The target is the DNA polymerase III chi subunit from Permianibacter.

Target sequence: MTRVDFYQLEDDSPKATLQVSCQLVQKALAAHENVYCQVPDQRTAEQLDELLWSFHPDAFIPHQVLPSKAVLNTSVAIGVGPAPDTFHAVLINLGEEIPARFERFERVLELVPAAEEARLKARGRYSYYKQRGYQLHYHQLAARKT

Starting minibinder: MKKKIIKIKPPLDDGIILAVEIENRSYVLVPLDDDTFRLYVEDGDKLDVISLEGNKMEKFLKYIERKIKKLQQ

Structure prediction before any mutation:
Amino acid sequence: MTRVDFYQLEDDSPKATLQVSCQLVQKALAAHENVYCQVPDQRTAEQLDELLWSFHPDAFIPHQVLPSKAVLNTSVAIGVGPAPDTFHAVLINLGEEIPARFERFERVLELVPAAEEARLKARGRYSYYKQRGYQLHYHQLAARKT
Amino acid sequence: MKKKIIKIKPPLDDGIILAVEIENRSYVLVPLDDDTFRLYVEDGDKLDVISLEGNKMEKFLKYIERKIKKLQQ
Repeated sequence: MTRVDFYQLEDDSPKATLQVSCQLVQKALAAHENVYCQVPDQRTAEQLDELLWSFHPDAFIPHQVLPSKAVLNTSVAIGVGPAPDTFHAVLINLGEEIPARFERFERVLELVPAAEEARLKARGRYSYYKQRGYQLHYHQLAARKT
Repeated sequence: MKKKIIKIKPPLDDGIILAVEIENRSYVLVPLDDDTFRLYVEDGDKLDVISLEGNKMEKFLKYIERKIKKLQQ
């Protein structure tokens, strides 16, 4: 049964959310879990892609932005739409809506920026999962230093 | 530490641009079309196959170069 983890940031910068996403990707890969990062638009996909290439210069994380020209087998993918059928371990939701077909995943990671509007929308998603009996966990992340 | 070439099973006739093994991870880079490359990354039992488009080939090569430089220190 899908487990849902909410990560509440104290920073409301868009880059802070992407940085936490990169850290969560790295943690999941260390546990040998594939990761689909569902983003709200292609611009966010490109920003996350760029950050994955650069956030840890001594670590290479193989990843692919979708759609792709070729049929690929990758541990990490970034896309706007629903995850390909090959992804079933970790779903990172960077959007504001319930991810389509999230129940196919072992874990869903919900990222919540500090902005009030984002918190309100995340509260709606939290209630959605709770009403359906999914296992929920909440994590308060410390504010990032300048 | 030294570059290693591992046995490669590329899907294309276009040859191999790079084949190295670094810290138990093997990398094989082959051309796919004019501006796209296929990268095979093997790490234990895991094989990742990705496409490198645009400036991503340059970013990958910089990563490899930095990794080799650190291992030579």

All structures and binding effects here are model predictions, and experiments might show something different.

## Variant 1: V49R, K56L

Against the running best, still the starting design, V49R with K56L is predicted to bind far worse. Binder V49 makes a backbone hydrogen bond with target N73, while the helix residue K56 pairs with target D49 and lies against target W53. Leucine cannot form that salt bridge, but with no reliable pose for the variant, the cause is uncertain.

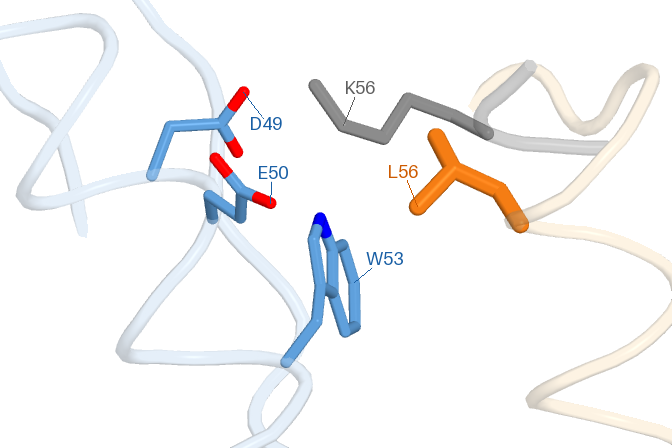
K56L beside target D49, E50 and W53, with the old side chain gray, the new one orange and target residues blue. In every panel, a dashed line is a polar contact in that particular model; some don't hold up in repeat predictions, and the text doesn't count them.

## Variant 2: L39F, K46A, K59R

Carrying L39F, K46A and K59R, the binder is severely impaired in predicted binding and has no dependable placement. Originally, L39 rests against target F60, K46 only grazes the target, and K59 pairs with target E50. Arginine keeps the charge, so the bulkier groups at 39 or 59 may fit poorly.

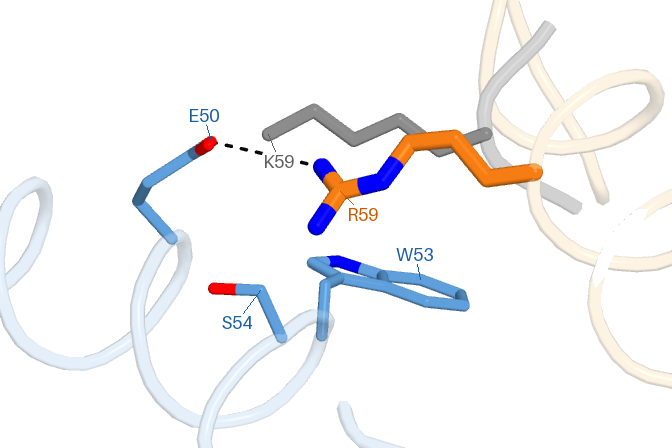
K59R near target E50, W53 and S54.

## Variant 3: K56L, K67E

With K56L and K67E, the running best is expected to remain much the better binder. No trustworthy pose emerges. Besides removing the K56 salt bridge again, this replaces binder K67, which hydrogen-bonds to the backbone of target D58, with an acid that could repel that aspartate.

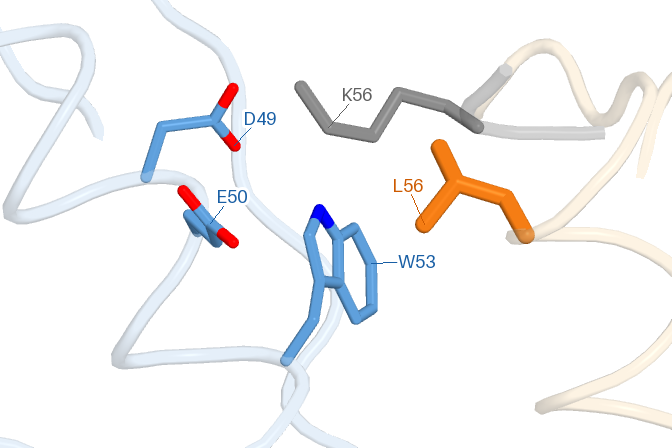
K56L near target D49, E50 and W53.

## Variant 4: V49W, I50L, K59V

V49W, I50L and K59V together reduce predicted affinity. Binder W49 adds contacts with target V71 and N73, and position 50 shifts from target H63 to W53 and P62. However, V59 gives up the salt bridge to target E50, and binder Y27 leaves target F60. These losses may outweigh the gains.

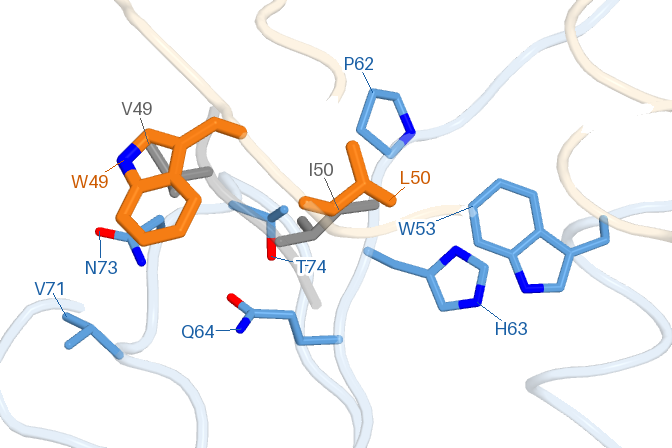
I50L and V49W among target W53, P62, V71 and N73.

## Variant 5: D48E, I50S, K56E

The computed verdict on D48E, I50S and K56E is strongly destabilizing for binding, with the pose unresolved. Binder D48 normally hydrogen-bonds to target S75, and I50 leans on target H63. The edits lengthen the first, strip hydrophobic surface from the second, and put an acid opposite target D49; each could hurt.

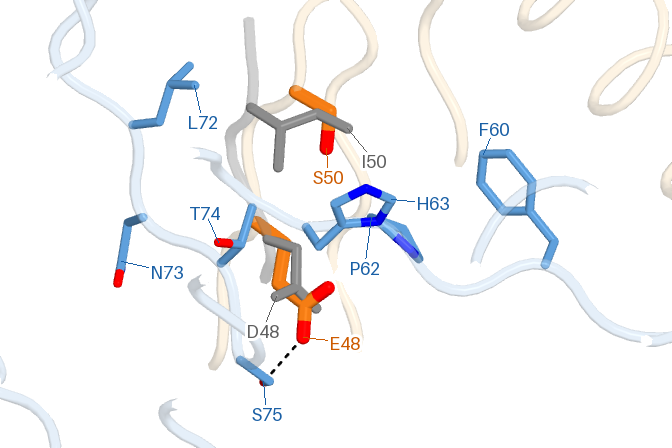
D48E and I50S near target P62, H63, T74 and S75.

## Variant 6: R25E, L39F, L47I

The R25E, L39F, L47I variant is predicted to bind far worse and cannot be placed reliably. Binder R25 donates a hydrogen bond to the backbone of target F60, which glutamate cannot do. L47 binds target N73 through its backbone, which isoleucine shares. L39F again accompanies a large loss, though never alone.

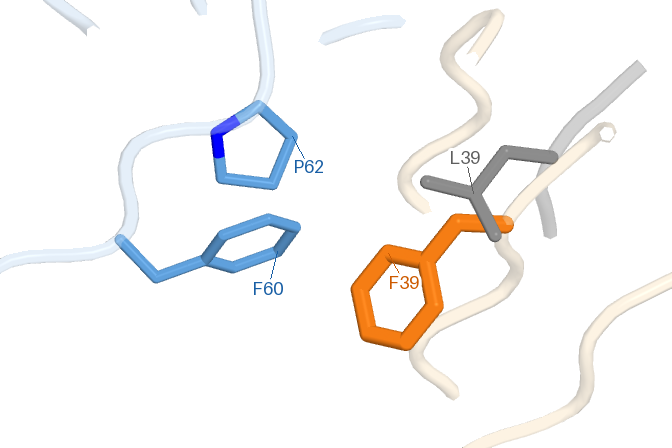
L39F beside target F60 and P62.

## Variant 7: L52Q, K56A, Y63D

Carrying L52Q, K56A and Y63D, the binder loses much of its predicted binding, and its position becomes uncertain. Binder L52 and K56 cover target W53, while Y63 covers target A59 and F60. Polar or shorter replacements probably leave this hydrophobic surface poorly buried.

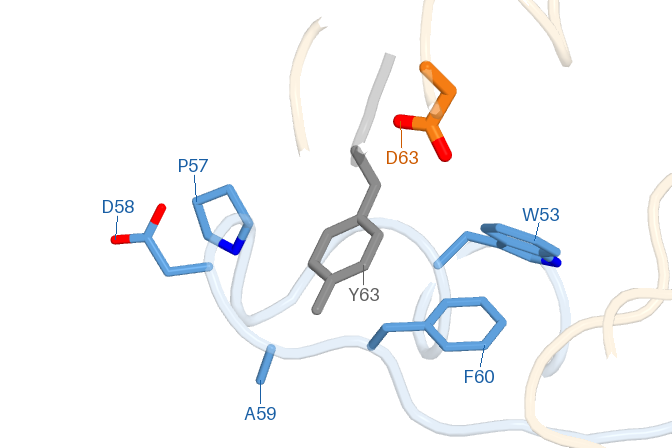
Y63D, laid onto the earlier design's pose, near target D58, A59 and F60.

## Variant 8: S51T, F60L, Y63W

With S51T, F60L and Y63W, the running best is expected to be roughly matched. Binder T51 retains the backbone bond to target Q64, and L60 still meets target W53 and F60. W63 keeps the tyrosine's packing and adds a hydrogen bond to the target P57 backbone. Preserved hydrophobic coverage may explain the tolerance.

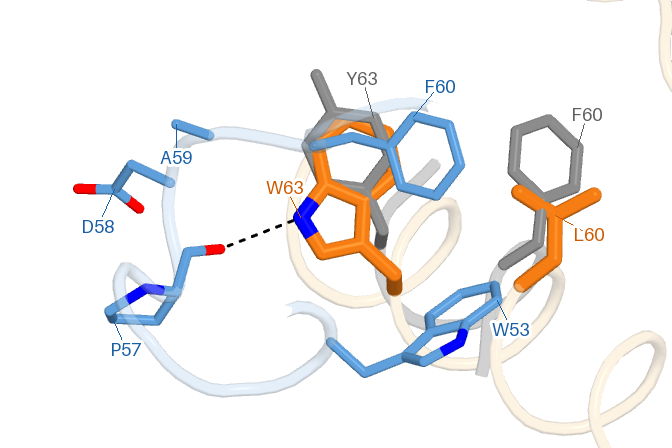
Y63W and F60L against target W53, P57, A59 and F60.

## Variant 9: Y27F, R66E

Y27F with R66E is about neutral for predicted affinity. Binder F27 sits against target F60 as the tyrosine did, while E66 loses the arginine's hydrogen bond to the target P57 backbone. That bond and the tyrosine hydroxyl both look dispensable, unless their effects cancel.

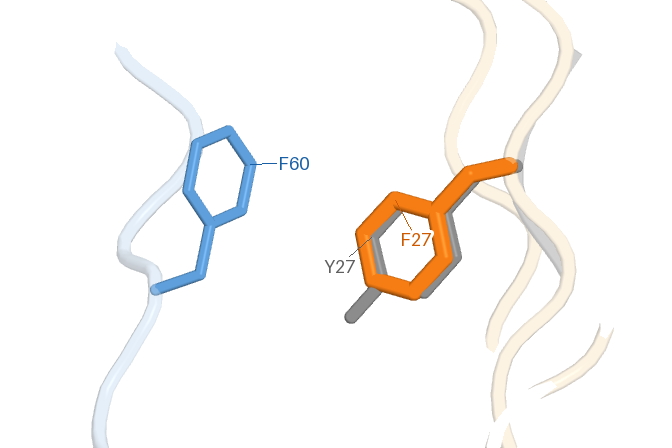
Y27F beside target F60.

## Variant 10: V49H

The computed verdict on V49H is destabilizing for binding. Histidine keeps the backbone bond to target N73, adds packing there and gains a backbone bond to target T74, while binder T36 loses its bond to target K69. These contacts do not clearly explain the decline.

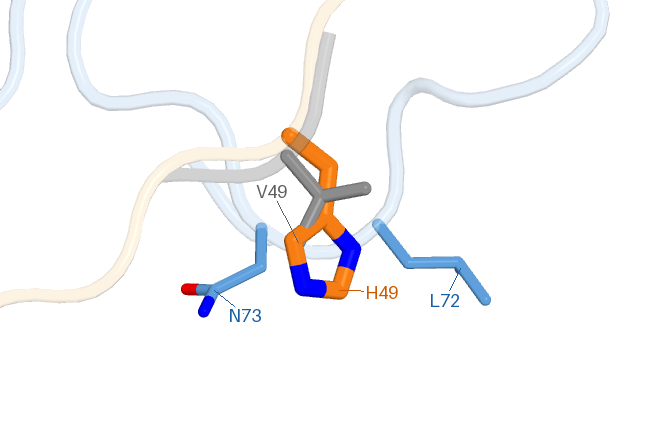
V49H near target L72 and N73.

## Variant 11: I50M

I50M is predicted to bind better and becomes the running best. Isoleucine on this strand touches target H63, whereas methionine reaches target W53, F60 and P62. Its flexible, unbranched chain probably fills this hydrophobic patch better. Binder R38 also gains target L72 and V49 bonds to target T74, although hydrogen bonds to target K69 and Q64 disappear.

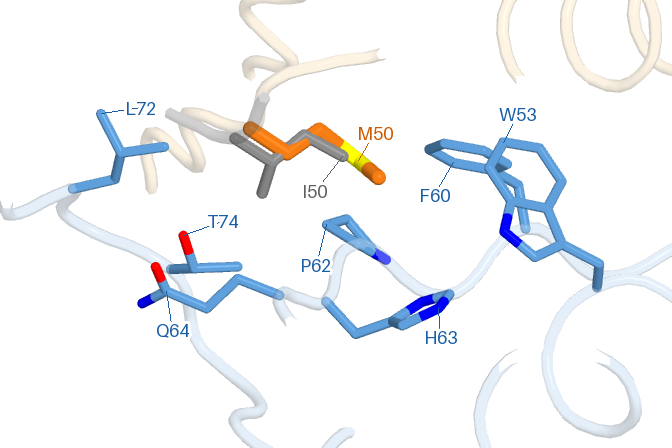
I50M among target W53, F60, P62 and H63.

## Variant 12: V41L, M50L

Carrying V41L and M50L, the binder falls far below the running best in predicted binding. Binder L50 keeps target P62 and touches T74 but misses W53 and F60, and L41 largely loses the valine's contact with target P62. Binder R25 and Y27 also release target F60, suggesting that the whole patch loosens.

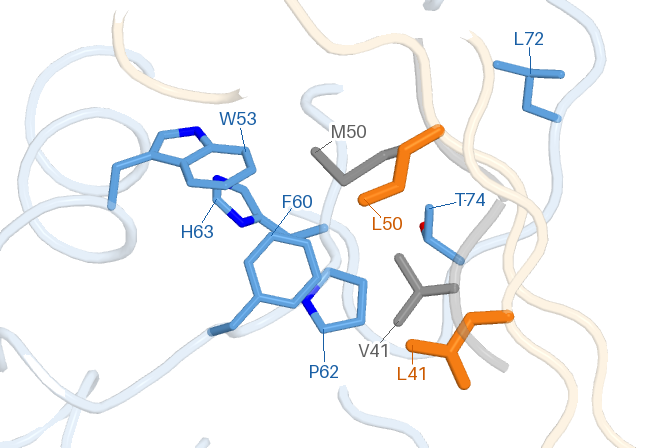
M50L and V41L near target W53, F60, P62 and T74.

## Variant 13: F60Y, Y63V

With F60Y and Y63V, the running best is expected to stay far ahead, and no convincing pose is found. Binder F60 normally nestles against target W53 and F60, where a hydroxyl may be unwelcome. Valine at 63 is probably too small to cover target A59 and F60.

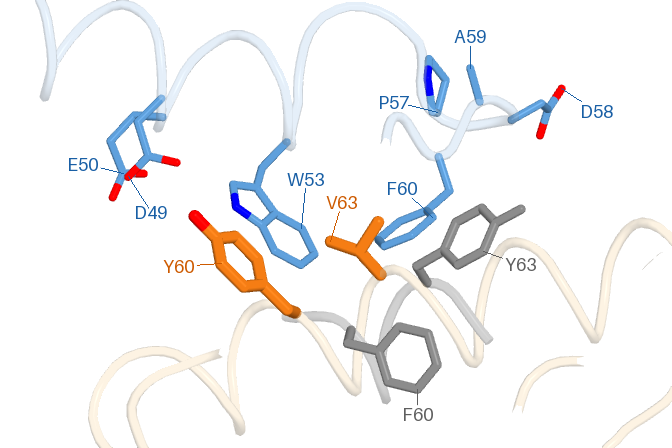
F60Y and Y63V, laid onto the earlier design's pose, near target W53, A59 and F60.

## Variant 14: Y27F, S51T

Y27F with S51T enhances predicted affinity, and both edits are carried forward. Their own contacts stay the same: binder 27 rests on target F60 and 51 only brushes target L72. Elsewhere, binder V41 gains target F60 and K56 pairs with target E50. Both edits appeared in neutral variants earlier, so the benefit may depend on their pairing or on M50.

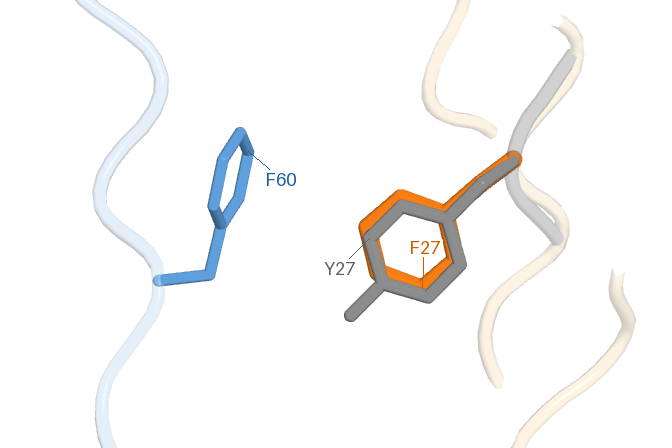
Y27F against target F60.

## Variant 15: V49I

The computed verdict on V49I is about neutral, so valine stays. Isoleucine preserves the backbone bonds to target N73 and T74 and adds contact with target L72. As with tryptophan and histidine here, extra side-chain contact brings no evident reward.

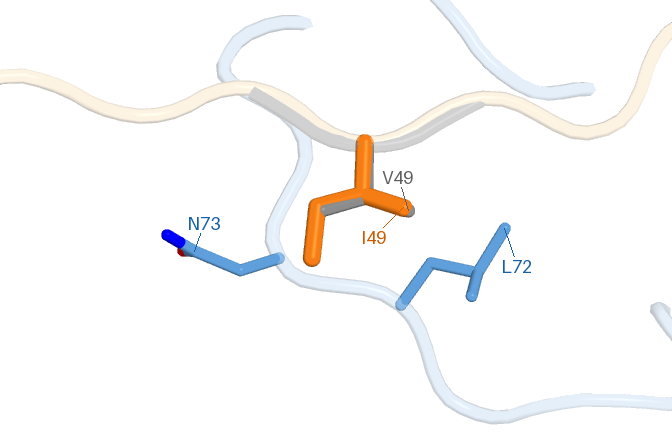
V49I near target L72 and N73.

## Variant 16: G15N

G15N is predicted to bind about as well as the running best and is not kept. Neither residue in this binder loop steadily contacts the target. The salt bridge from binder K56 to target E50 disappears with little apparent cost.

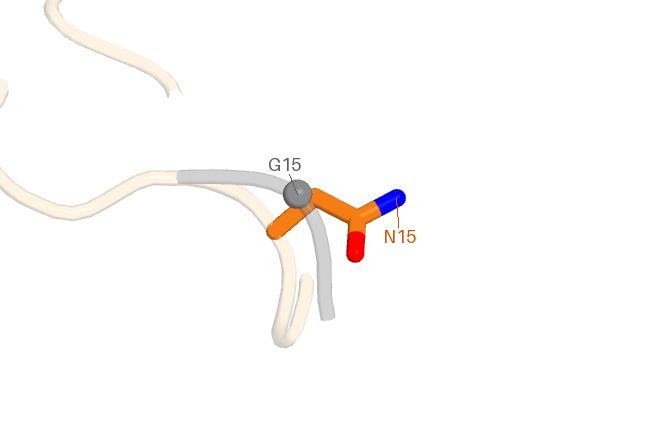
G15N, with no target residue close enough to be drawn.

## Variant 17: F60Y, Y63W

Carrying F60Y and Y63W, the binder is impaired in predicted binding. Binder Y60 still touches target W53 and F60, and W63 adds hydrogen bonds to the backbone of target P57 and A59, but binder V41 loses target F60. Since variant 8 tolerates W63, burying the hydroxyl of Y60 is the likelier problem.

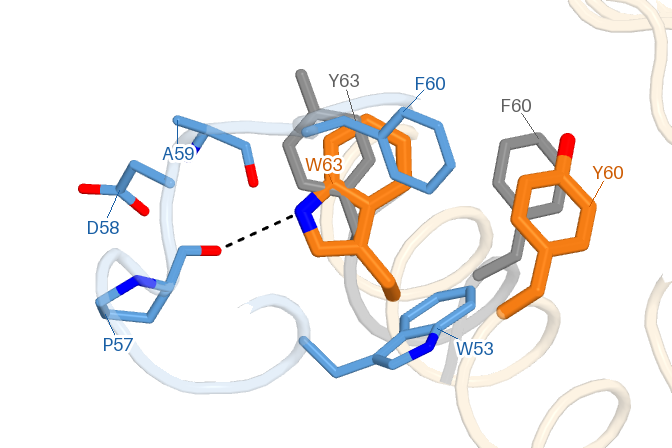
Y63W and F60Y against target W53, P57, A59 and F60.

## Variant 18: Y63W, R66H, K67M

With Y63W, R66H and K67M, the running best is expected to be outperformed, and the variant replaces it. Binder W63 extends its packing to target D58 and hydrogen-bonds to the backbone of target D58 and A59. H66 keeps the arginine's contacts with target P57 and adds a bond to D58, while M67 lies against D58, which lysine scarcely reached. The helix seems to fit this loop more closely, though no edit can be credited alone.

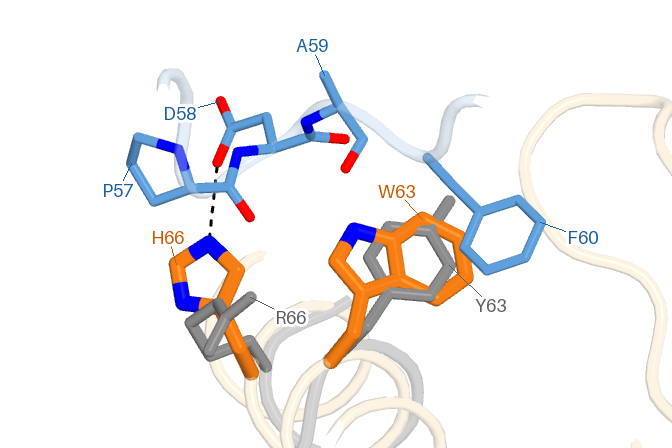
Y63W and R66H along target P57, D58, A59 and F60.

## Variant 19: D48N, F60M

D48N with F60M reduces predicted affinity and is not kept. Binder N48 retains the hydrogen bonds to target S75, and M60 still touches target W53 and F60, but binder V49 loses its bond to target T74. With contacts so similar, the cause is unclear.

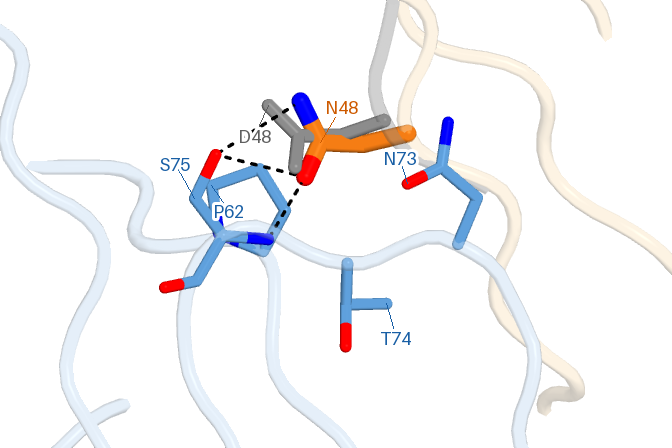
D48N near target P62, T74 and S75.

## What the predictions favor

The best design overall is variant 18, which carries Y27F, I50M, S51T, Y63W, R66H and K67M and is predicted to bind far better than the start.

Final sequence: MKKKIIKIKPPLDDGIILAVEIENRSFVLVPLDDDTFRLYVEDGDKLDVMTLEGNKMEKFLKWIEHMIKKLQQ

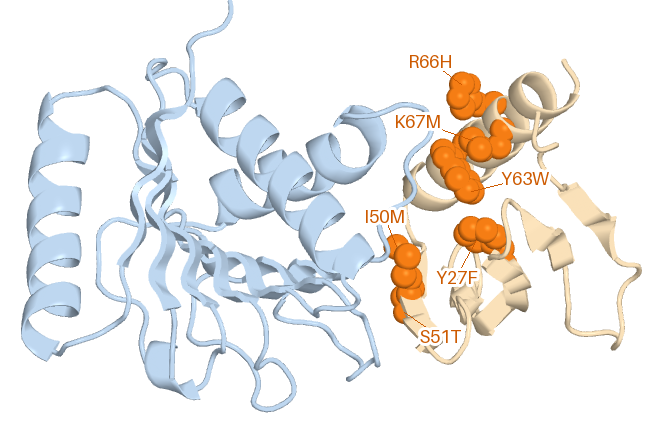
The final complex, with the target pale blue, the binder pale orange and side chains that differ from the start as orange spheres.

The predictions favor hydrophobic coverage of target W53, F60 and P62. Methionine at binder 50 is the clearest gain, surrounded by F27, L39, V41, L52 and F60. Along the target loop from P57 to A59, they favor a large aromatic at binder 63, ending with tryptophan alongside H66 and M67.

At the edges, the favored design keeps K56 and K59 opposite target D49 and E50, K70 opposite target D58, and hydrogen bonds from R25 to the target F60 backbone and from D48 to target S75. Binder 47 and 49 hold target N73 through their backbones, and valine or isoleucine suffices at 49.

The predictions disfavor histidine at binder 49. Judging from combined edits only, they also argue against phenylalanine at 39, leucine or serine at 50, tyrosine at 60, small side chains at 63, and losing the positive charge at 56 or 59.